# Fitting an antibody to the small subunit of exodeoxyribonuclease 7

How does an antibody hold a surface made mostly of charged and polar side chains? Our target, the small subunit of bacterial exodeoxyribonuclease 7, offers helices rich in lysine, glutamate and glutamine, a few hydrophobic groups, and an N-terminal loop with exposed backbone. Burying polar groups strips away their water, so a binder must supply partners in return.

Target sequence: MPAKKLTFEKAVSRLEEIAEKLESGELPLEESLKIFKEGIELSRWCSQVLNQTESDIKKLVKLEGKKFKLEALDLEAEDEA

Starting antibody Fv: VH: QVQLVQSGAEVKKPGSSVKVSCKASGGSLSDYVVSWVRQAPGQGLEWMGWIIPKYEWVNYAQKFQGRVIITADESSNTAYMELNSLKSEDTAVYYCAKATPNFYFGVSDDGEEVEEIWGQGTMVTVSS VL: DIVLTQTPLSLPVSLGDQASISCRSSQSLLDNNGINFLHWYLQKPGQSPKLLIYKASNRASGVPDRFSGSGSGTDFTLKISRVEAEDLGVYFCSQTFNPNSITFGAGTKLELK

The two are predicted to dock like this:
Amino acid sequence: MPAKKLTFEKAVSRLEEIAEKLESGELPLEESLKIFKEGIELSRWCSQVLNQTESDIKKLVKLEGKKFKLEALDLEAEDEA
Amino acid sequence: QVQLVQSGAEVKKPGSSVKVSCKASGGSLSDYVVSWVRQAPGQGLEWMGWIIPKYEWVNYAQKFQGRVIITADESSNTAYMELNSLKSEDTAVYYCAKATPNFYFGVSDDGEEVEEIWGQGTMVTVSS
Amino acid sequence: DIVLTQTPLSLPVSLGDQASISCRSSQSLLDNNGINFLHWYLQKPGQSPKLLIYKASNRASGVPDRFSGSGSGTDFTLKISRVEAEDLGVYFCSQTFNPNSITFGAGTKLELK
């Protein structure tokens, strides 16, 4: 089966799962280090997604500033590629 | 150190599919992000998607969403890219590239080395 | 998509010249941690691309120190202090600021006059 598409929602859900597992203290050291590293990488990926989303919002605000006003700055974060 | 060897050139008819392989030697793919990039003759580079085999995460460029499937088999240390519904404009050299995750998502001051290397390319020709 | 615009598209040189190639991004590639997600590649004829510079200014392993990268945000430069015959080919910039939509510049062909 193909790997799962990484989305922001899935990454956050996995991060929550990782945090719970690490807090339990029930994992062997090697397993704990593995999922900790996954958590760091997912966190970095999420941060870049948020940075890109912020850049997209700034572009929209700039475009609407040239076209007068944008009354609805409620742009939903894009979950998809 | 780690080398990527891709499968051989293919000639395909429109409407068919191709699956290109990318085998790593000298190290495991599981610690890397594997990207697929193509280059039509005389053209620039076009990213298709990536996979992180260790975590089984994948992402695709929007242009290829629905036509491309990127997979990896950790037991054979091989990544695959399958492109479906081939058209003549899909004629290109297809490259795999592996990189350490910090090339894509890393903080440069965490002490990890950045690695990024490419396979030799696989020519796929789509013609009637 | 993040558009990368390279100038010039063709750069004729003599061996030993200094060469300078520009890459301009349609948006800032500088993240909140001060990292610029802009990279440089060289593709020689008949070969796959090879990474030269990553994250704006870091030389990849095995890359001679005559290659240097600079710039931040939207404007980046690759410099070659003394062009050698093995440096000829097409140079691409690439961004990974958006890890879900990686893009490349159109390339700059470094060629002999």
């Amino acid at each position: 089966m193909p790997a799962k598409k990484l989305t922001f929602e899935k990454a956050v859900s996995r991060l929550e799962e990782i945090a719970e597992k690490l807090e339990s203290g029930e994992l062997p050291l090697e397993e704990s280090l593995k999922i900790f590293k996954e958590g760091i990488e997912l966190s970095r990926w999420c941060s870049q997604v948020l940075n890109q989303t912020e850049s997209d919002i700034k572009k929209l605000v700039k475009l609407e500033g040239k076209k007068f006003k944008l009354e609805a700055l409620d742009l939903e974060a894009e979950d998809e590629a | 150190q780690v080398q990527l060897v891709q499968s051989g050139a293919e000639v395909k008819k429109p409407g068919s599919s191709v699956k290109v392989s990318c085998k790593a030697s000298g190290g495991s793919l599981s610690d890397y992000v594997v990207s697929w990039v193509r280059q039509a003759p005389g053209q620039g580079l076009e990213w298709m998607g990536w996979i992180i085999p260790k975590y089984e995460w994948v992402n695709y460029a929007q242009k290829f969403q629905g036509r491309v499937i990127i997979t990896a088999d950790e037991s054979s240390n091989t990544a695959y890219m399958e492109l479906n519904s081939l058209k003549s404009e899909d004629t290109a050299v297809y490259y795999c590239a592996k990189a350490t995750p910090n090339f894509y998502f890393g903080v440069s001051d965490d002490g990890e080395e950045v690695e990024e290397i490419w396979g030799q390319g696989t020519m796929v020709t789509v013609s009637s | 998509d993040i558009v990368l615009t390279q100038t010039p598209l063709s750069l004729p040189v003599s061996l030993g010249d200094q060469a300078s190639i520009s890459c301009r991004s349609s948006q800032s590639l500088l993240d909140n941690n001060g990292i610029n997600f802009l990279h440089w590649y060289l593709q020689k004829p008949g070969q796959s691309p090879k990474l030269l510079i990553y994250k704006a200014s870091n030389r990849a392993s095995g890359v001679p120190d005559r290659f240097s990268g600079s710039g931040s945000g939207t404007d980046f430069t690759l410099k070659i202090s003394r062009v050698e015959a093995e440096d000829l080919g097409v140079y691409f910039c690439s961004q990974t600021f958006n890890p879900n939509s990686i893009t490349f510049g159109a390339g700059t062909k470094l060629e002999l006059k």

All structures and binding outcomes here are computed; none is measured. Antibody residues carry H: or L: for the heavy or light chain, and target residues have no prefix. Numbering runs sequentially along each chain. Each mutant is compared with the parent sequence, the best design up to that point.

## 1. Neighbors in CDR-L3

Would L:Asn98→Asp with L:Pro99→Gly hurt the antibody's grip? Yes, predicted binding weakens. In the parent, L:Asn98 rests against Gln52, and L:Pro99 against Trp45 and Gln48. The mutant has no reliable pose. Glycine removes a nonpolar ring and loosens the loop, while aspartate adds charge; either could be responsible.

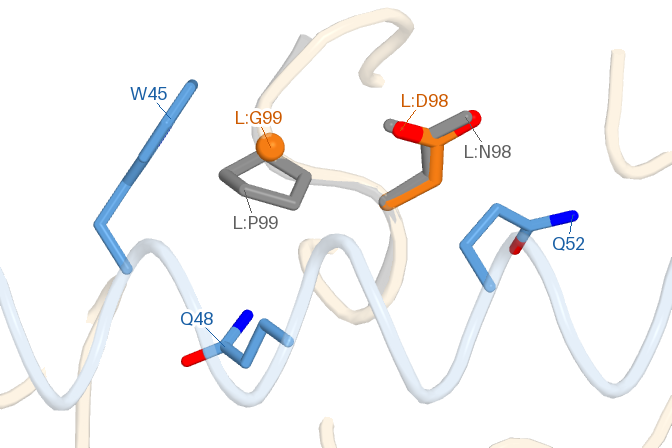
L:Asn98→Asp and L:Pro99→Gly overlaid on the parent pose near Trp45, Gln48 and Gln52, with old side chains gray, new ones orange and target residues blue. In every panel, a dashed line is a polar contact in that particular model; the text counts only contacts that most of the models share.

## 2. A valine in CDR-H3

If we make H:Val107→Ser, is the binder stronger or weaker? Stronger, the prediction says. Valine lies against Arg44, whereas serine makes no lasting contact; elsewhere, H:Glu56 now reaches Met1. The contacts hardly explain the gain, though a small polar group may suit these charged surroundings. Serine joins the parent sequence.

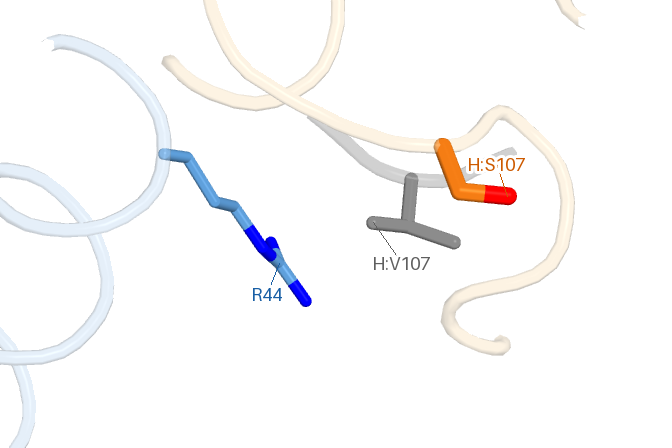
H:Val107→Ser beside Arg44.

## 3. Across three loops

Could H:Pro101→Glu, L:Phe37→His and L:Pro99→Ala together boost binding? No, predicted binding falls sharply. The original rings cover Glu41, Gln48, and Trp45 with Gln48, respectively. No placement of the mutant is trustworthy, but an acid facing Glu41 and lost nonpolar surface are both plausible costs.

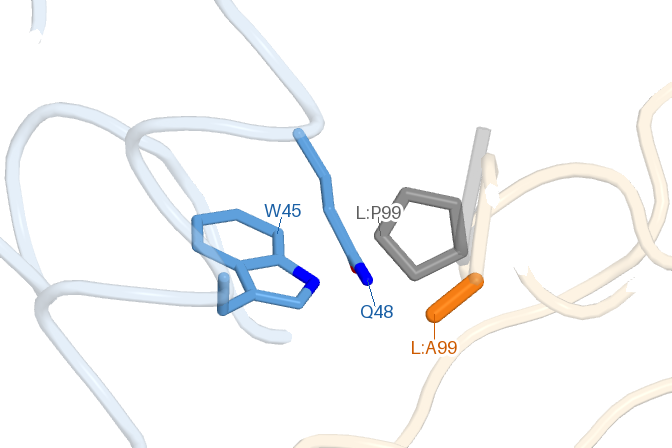
L:Pro99→Ala beside Trp45 and Gln48.

## 4. Charge in CDR-H2

Is H:Glu56→Lys beneficial for engaging the target? No, it is predicted to be highly detrimental. The glutamate touches Met1 and Ala3, and its backbone hydrogen-bonds to that of Lys4. With lysine, the pose becomes uncertain. In this parent, positive charge may sit poorly near Lys4 and Lys5.

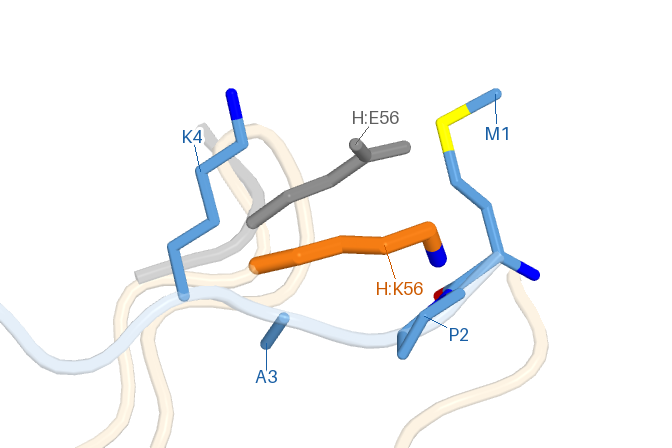
H:Glu56→Lys overlaid on the parent pose beside Met1, Pro2, Ala3 and Lys4.

## 5. CDR-H2 with CDR-L1

Good or bad for binding: H:Glu56→Lys, H:Val58→Trp and L:Asp31→Asn? Good, by prediction, and all three enter the parent sequence.

H:Lys56 retains the glutamate's contacts. Like valine, H:Trp58 touches Ala3 and pairs its backbone with Lys4 and Leu6, but it also lies along Lys4 and Lys5 and hydrogen-bonds to the Ala3 backbone. L:Asp31 only grazes Asn51, whereas L:Asn31 hydrogen-bonds to Gln48. These gains apparently outweigh a few contacts lost elsewhere. The lysine that fares badly alone thus works in company, though we cannot divide the credit.

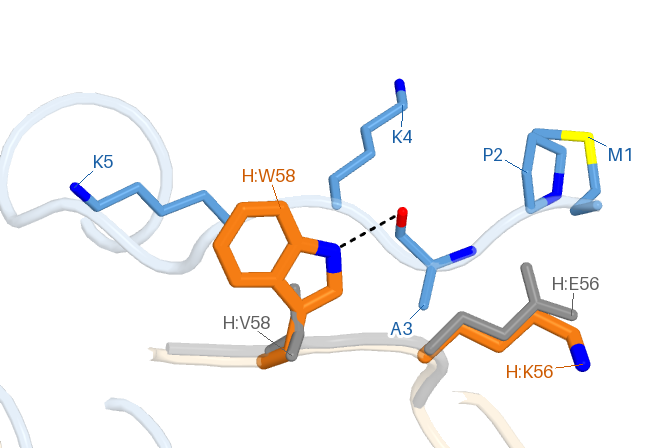
H:Val58→Trp and H:Glu56→Lys beside target residues Met1 through Lys5.

## 6. Opposite ends of the site

Would H:Lys56→Tyr with L:Gln27→Asn loosen the grip? Yes, greatly in the prediction, with no dependable pose. H:Lys56 adjoins the target's N-terminus, while L:Gln27 hydrogen-bonds to Gln52, Ser55 and Lys59. Asparagine, one carbon shorter, may not reach those partners, or tyrosine may crowd the N-terminus.

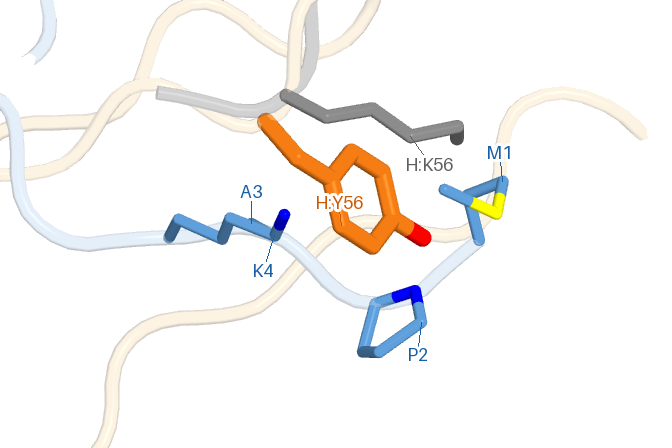
H:Lys56→Tyr overlaid on the parent pose beside Met1 through Lys4.

## 7. An indole and an amide

With H:Trp58→Val and L:Asn32→Ser, should we expect stronger or weaker binding? Much weaker, and the model settles on no pose. Valine lacks the indole that covers Ala3 through Lys5, and serine may be too short for L:Asn32's hydrogen bonds to Asn51 and Glu54. Notice that this also restores the H:Lys56 and H:Val58 combination of mutant 4.

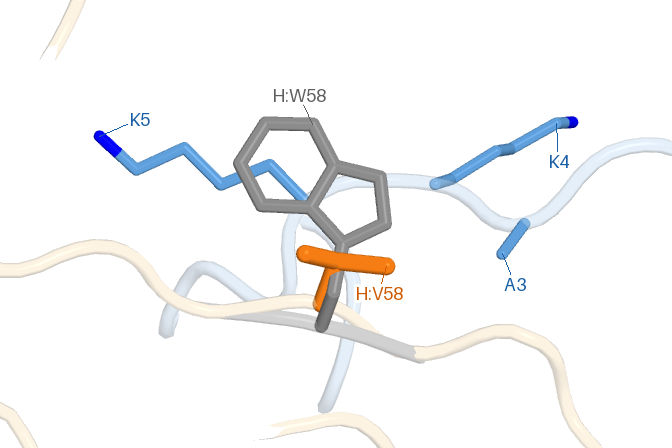
H:Trp58→Val overlaid on the parent pose beside Ala3, Lys4 and Lys5.

## 8. Exchanging polarity

Could H:Tyr55→Glu with L:Asn100→Ile improve binding? No, the model expects a steep decline and cannot place the antibody confidently. The tyrosine lies across Lys34, Lys37 and Glu38, where glutamate would offer less surface and might repel Glu38. L:Asn100 touches and hydrogen-bonds to Trp45, and isoleucine's side chain cannot form such a bond.

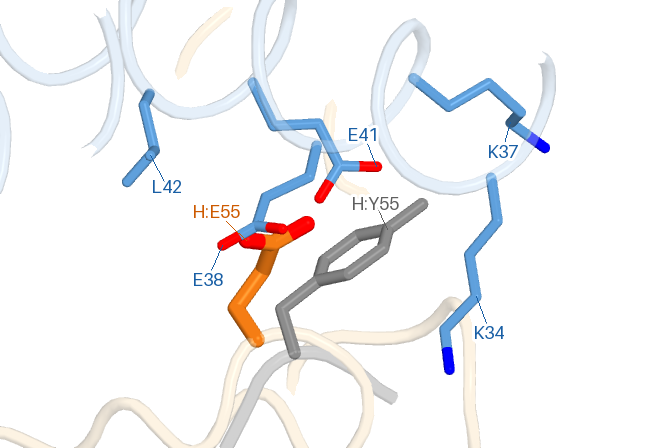
H:Tyr55→Glu overlaid on the parent pose near Lys34, Lys37, Glu38 and Glu41.

## 9. Two heavy-chain loops

Can we regard H:Trp58→Ile with H:Ala99→Gly as beneficial? No, the predicted harm is large, and the pose is unresolved. Isoleucine, like valine, lacks the indole's broad face and hydrogen-bond donor. H:Ala99 has no persistent target contact, so suspicion falls on losing tryptophan, although glycine could unsettle CDR-H3.

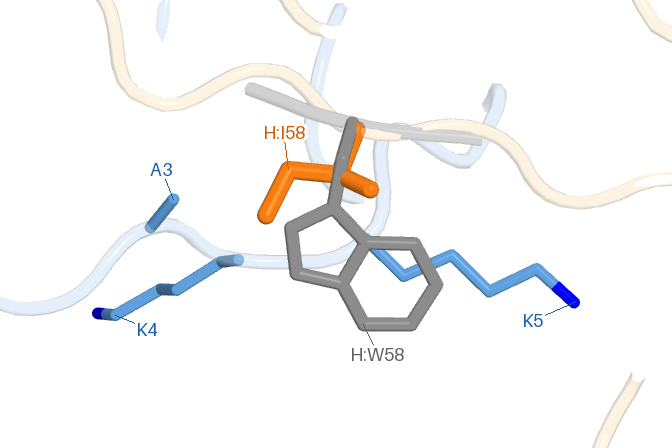
H:Trp58→Ile overlaid on the parent pose beside Ala3, Lys4 and Lys5.

## 10. Facing Gln52

Is L:Asn98→Glu good or bad for binding? Very bad, according to the model. Glutamate keeps the contact with Gln52 and even adds a hydrogen bond, but it brings negative charge close to Asp56. Meanwhile, L:Gln27 loses its bond to Ser55, and L:Asn100 its bond to Trp45. Repulsion is a likely cause, consistent with the aspartate in mutant 1.

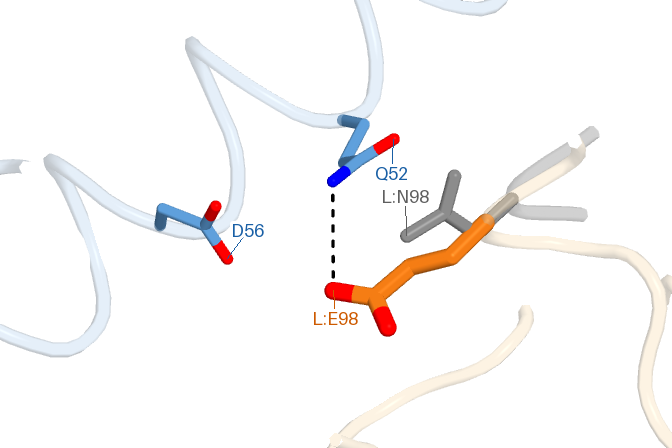
L:Asn98→Glu beside Gln52 and Asp56.

## 11. Both third loops

Would H:Pro101→Gln with L:Phe97→Ser hurt binding? Yes, the predicted loss is large. H:Gln101 stays against Glu41 and adds a hydrogen bond. L:Ser97 keeps the backbone bond to Gln48 but gives up phenylalanine's contact with Asn51 and Gln52. Elsewhere, Gln48 gains backbone bonds while contacts with Trp45, Glu38 and Ser55 disappear. Extra hydrogen bonds seemingly cannot make up for these losses.

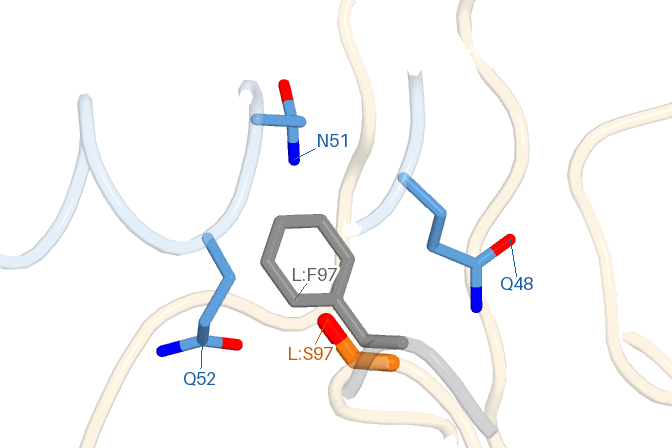
L:Phe97→Ser beside Gln48, Asn51 and Gln52.

## 12. An aspartate in CDR-H3

Does H:Asp110→Ser make a stronger or weaker binder? Neither; predicted binding is comparable. The salt bridge to Arg44 vanishes, and serine finds no regular partner. Perhaps water compensates for the separated charges. The parent keeps aspartate.

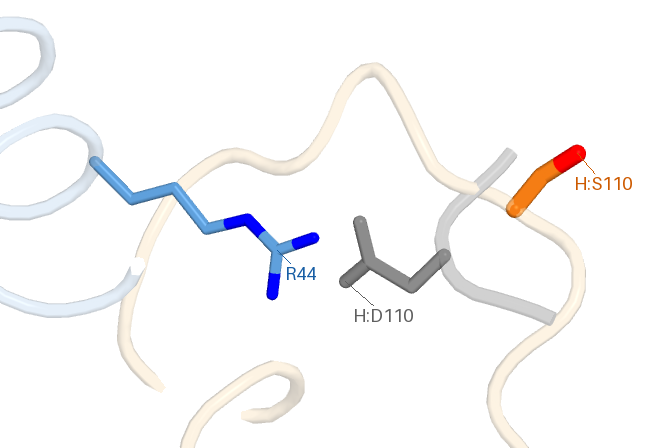
H:Asp110→Ser beside Arg44.

## 13. CDR-H2 with CDR-H3

Could H:Ile52→Thr with H:Pro101→His boost binding? Yes, the model predicts a gain, and both join the parent sequence. Neither residue at H:52 touches the target consistently, and histidine sits against Glu41 as proline does. A polar ring may suit that acid better, but the contacts leave the gain unexplained.

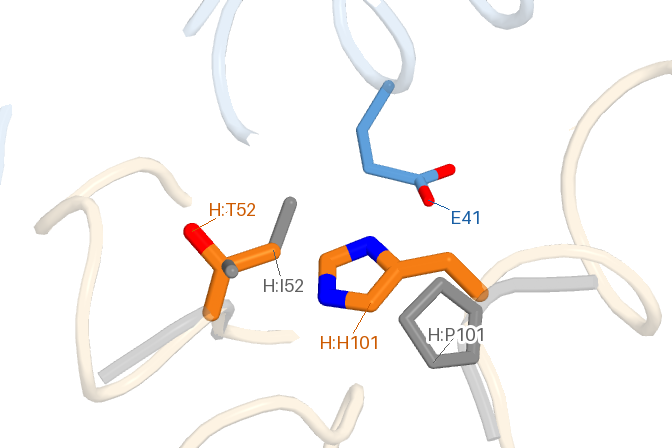
H:Pro101→His and H:Ile52→Thr, shown with Glu41.

## 14. Along the helix

Are H:Lys54→Ile, H:Gly106→Ala and L:Asn32→Arg jointly beneficial? No, they are predicted to be detrimental. Isoleucine preserves the contact with Lys34, and alanine, like glycine, only brushes Arg44 and Gln48. The clearest difference is at L:32, where arginine forfeits the hydrogen bonds to Asn51 and Glu54 and merely skims Asn51. Its opposite charge yields no salt bridge with Glu54, perhaps because it is too long.

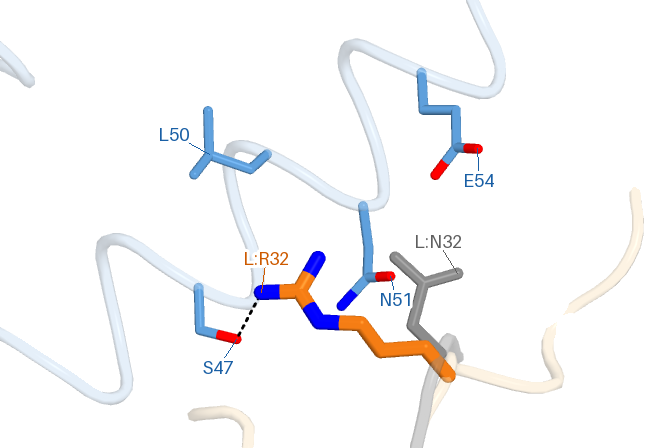
L:Asn32→Arg near Ser47, Leu50, Asn51 and Glu54.

## 15. Around Gln48

Good or bad: H:Gly106→Gln with L:Phe97→Gln? Very bad for predicted binding. H:Gln106 remains marginal, now also grazing Ser47. L:Gln97 adds a hydrogen bond to Gln48 but loses the ring's contact with Asn51 and Gln52. L:Gln27 also lets go of its bonds to Ser55 and Lys59, and L:Asn31 of its bond to Gln48. Together with mutant 11, this suggests that the phenyl ring helps seat the light chain.

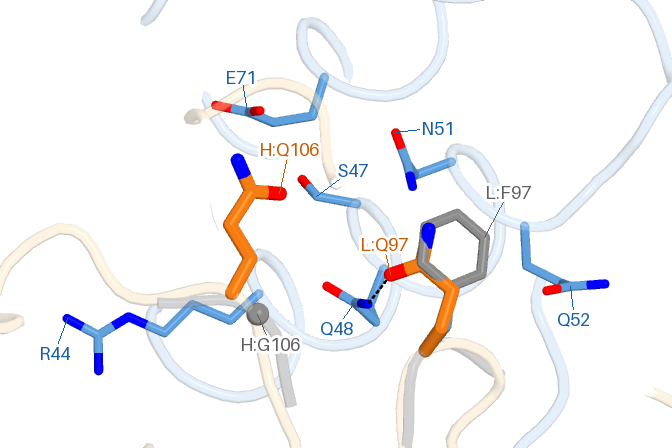
L:Phe97→Gln and H:Gly106→Gln near Arg44, Gln48, Asn51 and Gln52, with the parent overlaid on the mutant's pose.

## 16. A tyrosine and a serine

Would H:Tyr55→Pro with H:Ser108→His weaken the grip? Yes, severely in the prediction, leaving no credible pose. Tyrosine covers Lys37 and Glu38, while serine scarcely meets Arg44. Proline removes the aromatic surface and may distort CDR-H2, though the bulkier histidine could contribute.

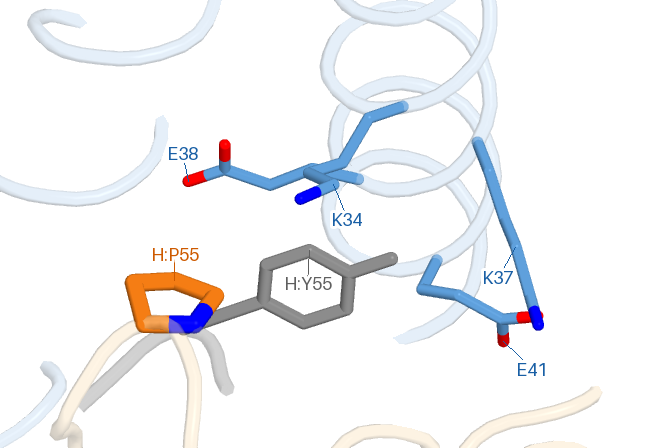
H:Tyr55→Pro near Lys34, Lys37, Glu38 and Glu41.

## What does this target want?

Mutant 13 is the best overall, with a confidently modelled interface and predicted binding far better than at the start. It carries H:Ile52→Thr, H:Glu56→Lys, H:Val58→Trp, H:Pro101→His, H:Val107→Ser and L:Asp31→Asn.

Final sequence: VH: QVQLVQSGAEVKKPGSSVKVSCKASGGSLSDYVVSWVRQAPGQGLEWMGWITPKYKWWNYAQKFQGRVIITADESSNTAYMELNSLKSEDTAVYYCAKATHNFYFGSSDDGEEVEEIWGQGTMVTVSS VL: DIVLTQTPLSLPVSLGDQASISCRSSQSLLNNNGINFLHWYLQKPGQSPKLLIYKASNRASGVPDRFSGSGSGTDFTLKISRVEAEDLGVYFCSQTFNPNSITFGAGTKLELK

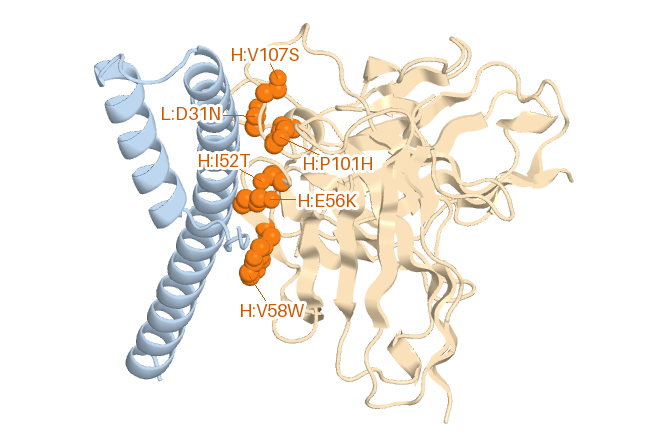
The final complex, with the target pale blue, the antibody pale orange, and side chains that differ from the start as orange spheres.

At the target's N-terminal loop, the predictions favor backbone pairing with Lys4 and Leu6, flanked by H:Trp57 and H:Trp58. H:Lys56 fares well only with the latter present.

Along the helix, they favor rings: H:Tyr55 on Lys37 and Glu38, H:His101 on Glu41, H:Phe105 and L:Pro99 on Trp45, and L:Phe97 on Asn51 and Gln52. Neutral amides at L:27, L:31, L:32 and L:100 supply hydrogen bonds. Near Arg44, serine is preferred to valine at H:107, and the H:Asp110 salt bridge appears dispensable.

The predictions discourage an acid at L:98, shortening or lengthening well-paired amides, and trading aromatic surface for an extra hydrogen bond. Because most changes come in groups, these preferences are firmest where a change is tested alone.